Design review of a minibinder against a universal stress protein

Target, a universal stress protein from a Gammaproteobacteria bacterium: MSQENTCIIAALDLSDDLEAVASKARYLADCMQLPVRLLHIIDDQALIELSNEFGPGNTPGSGYIQQELRDEYIARHKIGARLNLSDNQLGELEIRAGQHCAKTLEQRARDLNASVIVTGQPETHFGSVVSHLARHAHCDVYIVRTRPK

Starting binder, 63 residues: MSYIEYDIDEFDDLLEDFEDEDFVIIVLNVRENGEERRYAIVISDEDDKPSVKVYLLIRRAAQ

In silico complex, binder last:
């Protein structure tokens, strides 16, 4: 009955590639008849800033954040609107915190037995999640970037 | 299929080669002759013409 308990992960960054990543992941998932998991890893600086406004609510390295912080974060970055998600679909978005975004993503993909990680080109020059995944991910990685010319 | 060997630790430089282009990069993990290999297939738009380049990602031995 089970489908090998695998999925396609859309690794969502708050850069301008958010919609492209989700769209590619959904396309691949439809073709492969696999579920999509939308996953966003909060970078450490953003988590620190959010926690300072709401007081300590998360244990460092726990991977999960308290619901109030999650709701505020989603609202601030307009994640629901940017992904065109209903309230129910937004509840299925997985948001995790970790000391190292790329390692947190890689470990979660292993825990979910992902077949593919779909990710975008990061905007920063430091700590490239894309380079980490290319070097270390257990599964295939699709890296998508589109830019107007 | 032909491919170019590319140092996996320099993957950021590969991304920079395509910084002004739309691209899809597919990192594939395959098993060949009992050996695990990792390829990067770069599909990009070059002067409105599709371009495909294949790299075998290798890890150079530390000295």
């Amino acid at each position: 009955m089970s489908q090998e308990n695998t999925c396609i992960i859309a690794a969502l960054d708050l850069s301008d590639d958010l919609e492209a990543v989700a769209s590619k992941a959904r396309y691949l998932a439809d073709c492969m008849q696999l579920p999509v998991r939308l996953l966003h890893i909060i970078d450490d600086q953003a988590l620190i800033e959010l926690s300072n406004e709401f007081g300590p609510g998360n244990t460092p390295g726990s991977g999960y954040i308290q619901q109030e912080l999650r709701d505020e974060y989603i609202a601030r970055h307009k994640i629901g609107a940017r992904l065109n998600l209903s309230d129910n679909q937004l509840g299925e978005l997985e948001i995790r915190a970790g000391q190292h975004c790329a390692k947190t993503l890689e470990q979660r993909a292993r825990d979910l037995n992902a077949s593919v990680i779909v990710t975008g080109q990061p905007e920063t020059h430091f700590g490239s999640v894309v380079s980490h995944l290319a070097r270390h991910a257990h599964c295939d990685v699709y890296i998508v970037r589109t830019r107007p010319k | 299929m032909s491919y170019i060997e590319y140092d996996i630790d320099e993957f950021d430089d590969l991304l920079e080669d395509f910084e002004d282009e739309d691209f899809v990069i597919i990192v594939l993990n395959v098993r060949e002759n009992g050996e695990e290999r990792r390829y990067a297939i770069v599909i990009s738009d070059e002067d409105d013409k599709p371009s495909v380049k294949v790299y075998l990602l290798i890890r150079r031995a530390a000295q």

The site combined a target strand, Asp140 to Arg145, with a helix bearing Val130, Ser131, Ala134 and Arg135. The binder's second strand paired with the target strand, its first helix lay against the target helix, and its third strand reached the end of that helix. All structures and binding effects here were computed from modelled interfaces, not measured.

Each round edited the incumbent, meaning the best design so far, and was compared with it. Every swap was in the binder, and residues numbered above 100 belong to the target.

Round 1 tried p.Arg38Phe in the binder's third strand. Arg38 had rested on the target's Ala134 and hydrogen-bonded to the backbone of Ala134, Arg135 and Ala137. Predicted affinity was far lower, and the swap was dropped. No reliable pose emerged. The end of a helix exposes carbonyl oxygens that suit arginine's positive, hydrogen-donating tip, and a phenyl ring presumably had nothing to offer them.

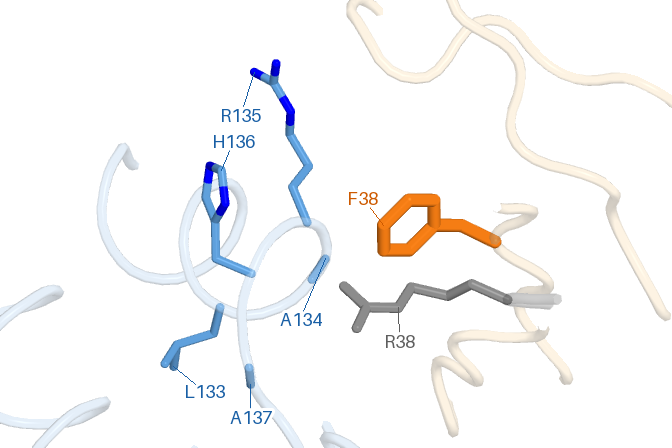
Binder swap p.Arg38Phe beside target residues Leu133 to Ala137, with the old side chain gray, the new one orange and the target's residues blue. Only one of the repeated predictions is pictured each time, with dashes for its possible hydrogen bonds; the text counts only contacts that most of the models share.

Round 2 replaced the same arginine, with its bonds to the target backbone, through p.Arg38Gln. The modelled interface was about as good as before, and the incumbent stayed. Gln38 bonded only to the backbone of Ala134. Its amide is also a hydrogen donor, which apparently sufficed in this design.

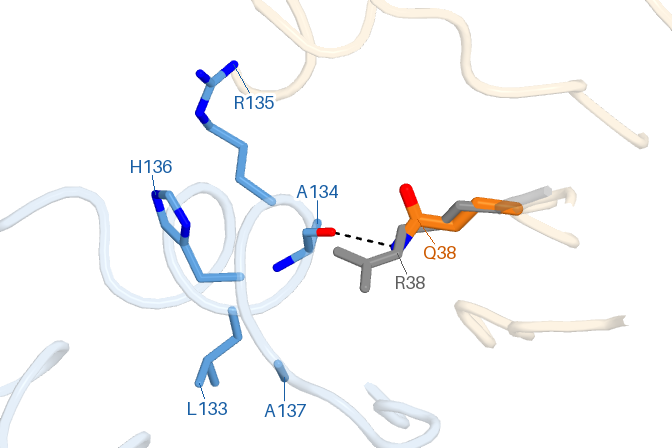
Binder swap p.Arg38Gln near the target's Ala134, Arg135 and Ala137.

In round 3, p.Phe23Trp altered the binder's second strand, where Phe23 had lain against the target's Gln121 and Arg145 and paired backbone to backbone with Arg145. The variant was expected to be a weaker binder and was set aside. Trp23 added contact with Ile143, and binder Glu16 reached the target's His125, but the backbone bond to Arg145 disappeared, as did binder Phe11's contact with Ser131. The larger ring may have fitted only by disturbing its surroundings.

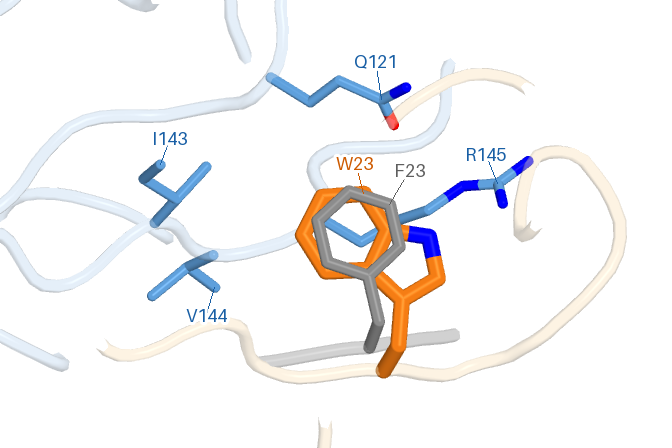
Binder swap p.Phe23Trp among the target's Gln121, Ile143 and Arg145.

Round 4 made p.Arg38Glu, again at the residue that bonded to the backbone of Ala134, Arg135 and Ala137. This was computed to be strongly unfavorable and was not kept. The complex could not be modelled with confidence. A carboxylate cannot donate hydrogen bonds and would probably be repelled by the carbonyls there.

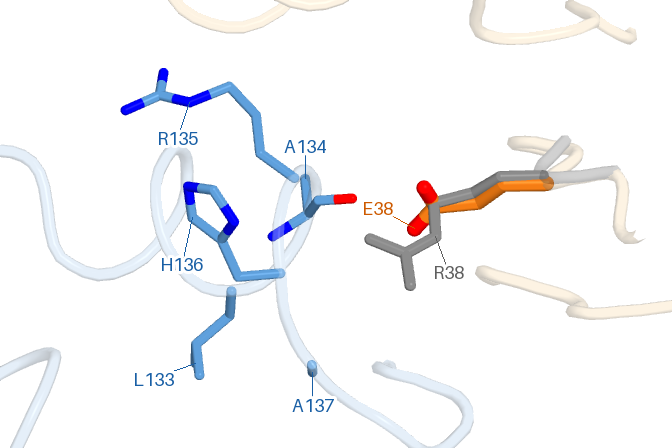
Binder swap p.Arg38Glu, overlaid on the earlier design's pose near the target's Ala134, Arg135 and Ala137.

Round 5 introduced p.Asn29Asp in the second strand. Asn29 had hydrogen-bonded to the backbone of the target's Cys139 and, through its own backbone, to Asp140. The modelled interface improved, and this design became the incumbent. Asp29 lost those bonds and only grazed Asp140, so the contacts did not explain the gain.

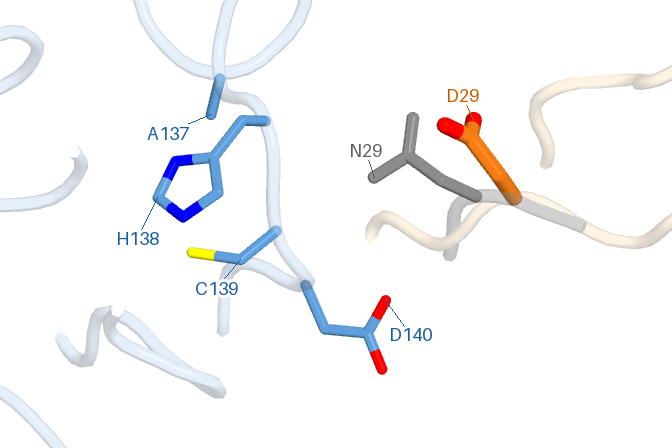
Binder swap p.Asn29Asp next to the target's Cys139 and Asp140.

Round 6 combined p.Ile8Leu, p.Phe18Met and p.Ile25Tyr. Ile8, in a loop, had touched the target's Arg135, and Phe18, in the first helix, had only brushed Arg145. Ile25 had met Ile143 through both its side chain and a backbone bond. The combination was expected to be a much weaker binder and was discarded. It gave no dependable pose. Tyrosine may have been too bulky in the middle of the strand pairing, but no swap was tested alone.

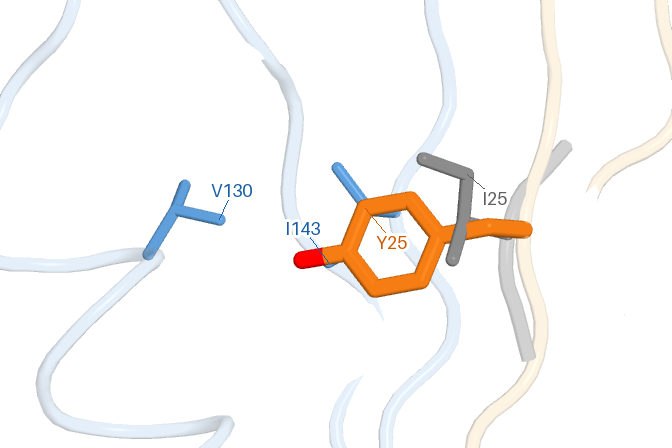
Binder swap p.Ile25Tyr, overlaid on the earlier design's pose beside the target's Val130 and Ile143.

Round 7 tested p.Asp22Asn in the loop before the second strand. Asp22 had leaned on the target's Thr146 and hydrogen-bonded to the backbone of Arg147. Predicted affinity was higher, and the swap was carried forward alongside Asp29. Asn22 preserved both interactions. Elsewhere, binder Asp12 gained contact with Gly127 while Phe11 lost contact with Ser131. A neutral amide of the same size may have suited the target backbone better, though the contacts showed no clear cause.

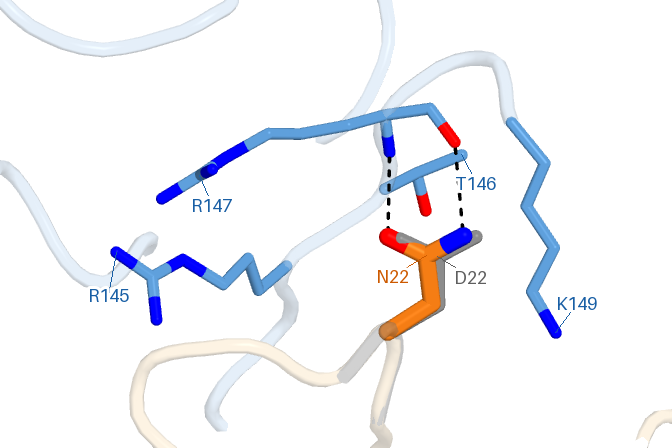
Binder swap p.Asp22Asn by the target's Thr146 and Arg147.

Round 8 brought together p.Asp20Leu, p.Asn22Glu and p.Asp45Asn, all in loops. Asp20 had been at the fringe of the target's Arg145, Asn22 had held Thr146 and Arg147, and Asp45 had formed a salt bridge with Lys149. The modelled interface deteriorated sharply, leaving the incumbent in place. Leu20 remained marginal, Glu22 merely skimmed Arg145 and Arg147, and Asn45 had no lasting target contact. Binder Glu19 also lost its backbone bond to Arg145, and Phe23 lost a contact it had by then made with Ile143. This end of the interface seemed to have loosened, though the blame could not be divided among the swaps.

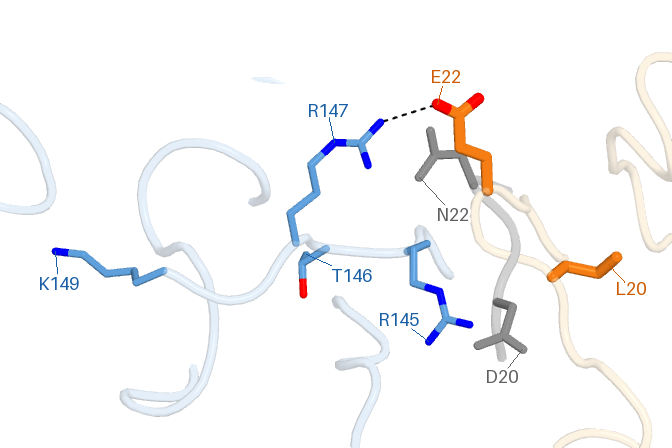
Binder swaps p.Asn22Glu and p.Asp20Leu near the target's Arg145, Thr146, Arg147 and Lys149.

Round 9 applied p.Asp12Asn, p.Leu15Met and p.Arg59Tyr. In the first helix, Asp12 had touched the target's Gly127 and hydrogen-bonded to Ser131, while Leu15 had sat against Phe126 and Val130. Arg59, in a loop, had scarcely reached Arg135. Together the swaps were computed to be highly unfavorable, and none was kept. No trustworthy pose was found. Disturbed packing between the helices was a plausible cause, but the swaps were not separated.

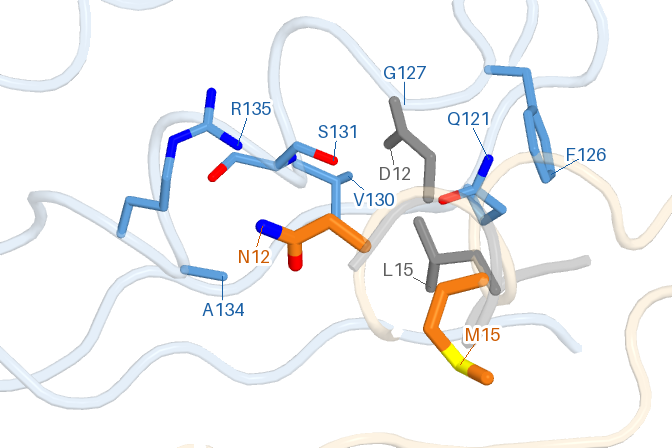
Binder swaps p.Leu15Met and p.Asp12Asn, overlaid on the earlier design's pose near the target's Phe126, Gly127, Val130 and Ser131.

Round 10 joined p.Glu10Lys, p.Glu21Leu and p.Phe23Tyr. Of the loop residues, Glu10 had no persistent target contact and Glu21 by then only grazed Arg145. Phe23 had touched Gln121, Ile143 and Arg145 and paired with the backbone of Arg145. This variant was expected to be a stronger binder and took over as the incumbent. Lys10 stayed clear of the target, Leu21 bonded to Arg145 through its own backbone, and Tyr23 kept the old interactions except that with Gln121. Binder Asp12 and Glu16 lost contact with Gly127 and Phe126, respectively. A better-seated loop or the reduced negative charge might have helped, but no single swap could be credited.

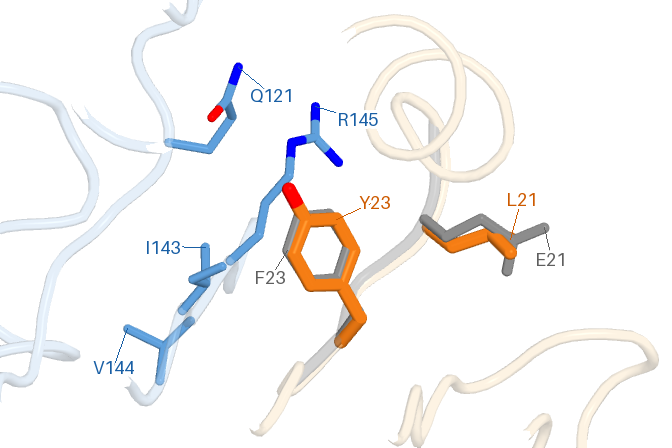
Binder swaps p.Phe23Tyr and p.Glu21Leu with the target's Gln121, Ile143 and Arg145.

Round 11 examined p.Phe11Tyr in the first helix. Phe11 had nestled among the target's Val130, Ala134 and Ile143. Predicted affinity was much lower, so phenylalanine stayed. The variant had no confidently modelled position on the target. The added hydroxyl probably found neither room nor a bonding partner in this nonpolar patch.

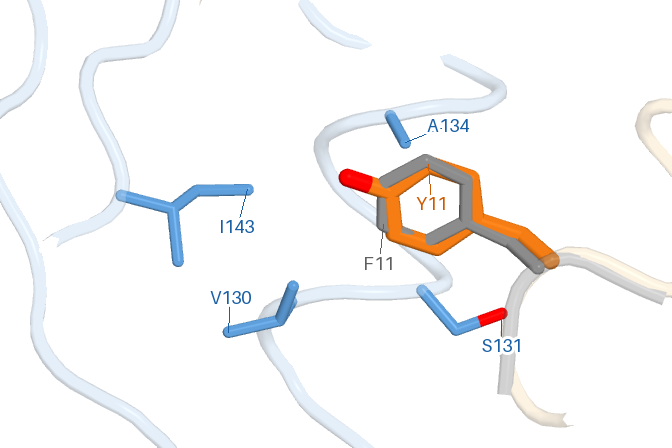
Binder swap p.Phe11Tyr amid the target's Val130, Ser131, Ala134 and Ile143.

In round 12 the swap was p.Tyr23Trp. Tyr23 had rested against the target's Ile143 and Arg145 and paired with the latter's backbone. The modelled interface deteriorated greatly, and tyrosine was retained. Trp23 kept these interactions and added Gln121 and Val144, but neighboring binder Asn22 lost its hold on Thr146 and Arg147. As in round 3, the bulkier ring seemed to gain contact at the expense of nearby hydrogen bonding.

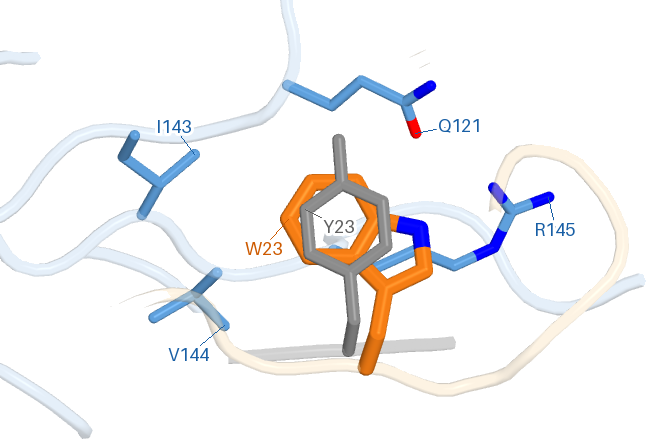
Binder swap p.Tyr23Trp against the target's Gln121, Ile143, Val144 and Arg145.

Round 13 made p.Phe18Tyr at a helix position that had no sustained contact with the target. Predicted affinity was essentially unchanged, and the incumbent stood. Tyr18 also stayed away from the target, which probably explained why a hydroxyl mattered so little here compared with position 11.

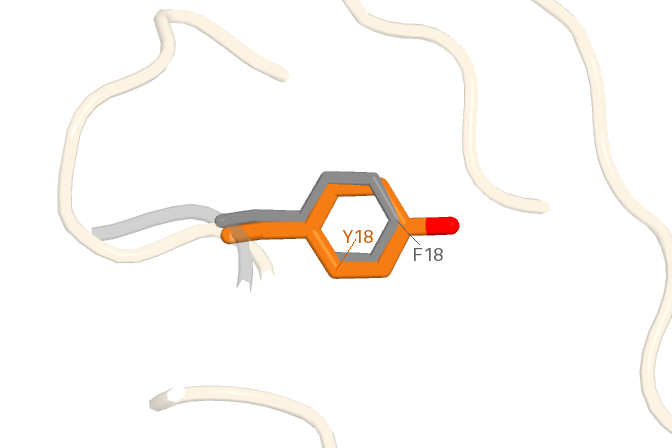
Binder swap p.Phe18Tyr, with no target residue near enough to be drawn.

Round 14 repeated p.Arg38Glu on the newer incumbent, where Arg38 still bonded to the backbone of Ala134, Arg135 and Ala137. The swap was computed to be unfavorable and was dropped. This time a pose was obtained, with Glu38 only just reaching Ala134. A new salt bridge from binder Asp9 to the target's Arg135 apparently did not make up for the missing backbone bonds.

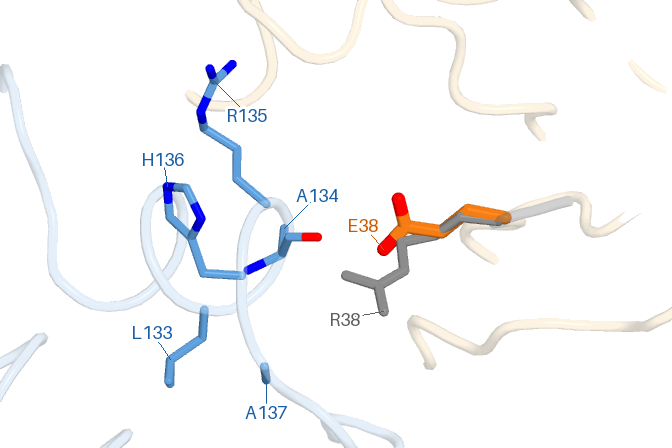
Binder swap p.Arg38Glu facing the target's Ala134, Arg135 and Ala137.

Round 15 revisited p.Arg38Gln, replacing the same backbone-bonding arginine. The result was expected to be a weaker binder, and Arg38 remained. Gln38 again bonded only to Ala134. The Asp9 salt bridge to Arg135 appeared here too, while binder Val24 lost contact with the target's Val144. Set beside round 2, this suggested that glutamine was a partial substitute whose adequacy depended on the rest of the design.

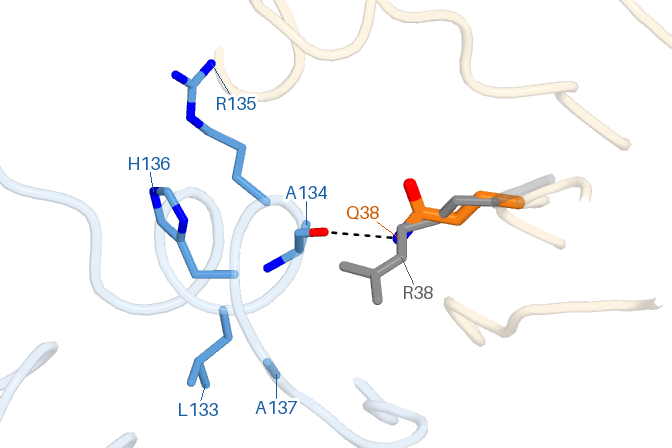
Binder swap p.Arg38Gln alongside the target's Ala134, Arg135 and Ala137.

Round 16 tried p.Ile26Tyr in the second strand, where Ile26 had lain against the target's Tyr142. Predicted affinity was lower, and the swap was not adopted. Tyr26 still touched Tyr142 and also contacted and hydrogen-bonded to Asp140. However, binder Tyr23 lost Ile143 and Val24 lost Val144, suggesting that the larger side chain shifted the paired strands.

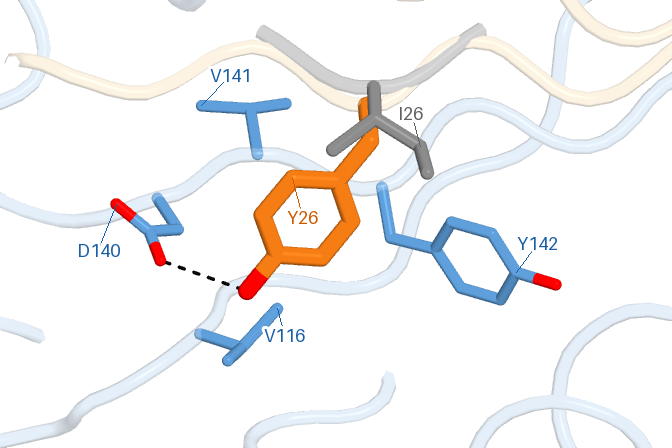
Binder swap p.Ile26Tyr near the target's Asp140, Val141 and Tyr142.

The best design overall came from round 10 and carried p.Glu10Lys, p.Glu21Leu, p.Asp22Asn, p.Phe23Tyr and p.Asn29Asp. Its interface was modelled with confidence, and it was expected to be a far stronger binder than the starting design.

Final binder: MSYIEYDIDKFDDLLEDFEDLNYVIIVLDVRENGEERRYAIVISDEDDKPSVKVYLLIRRAAQ

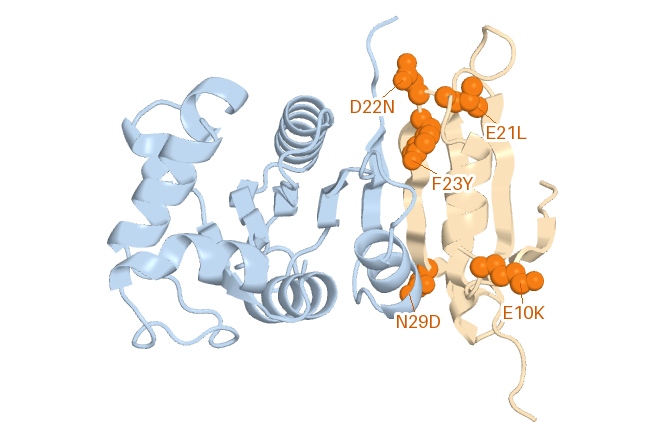
The whole final complex, with the target pale blue, the binder pale orange and the side chains that differ from the start shown as orange spheres.

The predictions favored an intact strand pairing, with the backbones of binder positions 23, 25 and 27 bonded to the target's Arg145, Ile143 and Val141. Along that strand, the preferred design had compact, branched side chains at 24 to 27 and a single aromatic ring at 23. The preceding loop met Arg145 through the backbone at 19 and 21, and did best with a short, neutral amide at 22. Aspartate was favored over asparagine at 29, for reasons that remained unclear.

On the target helix, the predictions favored a nonpolar ring at binder position 11 against Val130, Ala134 and nearby Ile143, and a long, positive hydrogen donor at 38 for the backbone at the helix end. Ile8 on Arg135, Asp12 on Ser131 and Leu15 on Val130 completed that face, though none was varied alone. The swaps to avoid, as modelled, were tyrosine at 11 or 26, tryptophan at 23, and phenylalanine or glutamate at 38, where glutamine was at best neutral. Larger side chains that added contacts of their own repeatedly cost contacts elsewhere.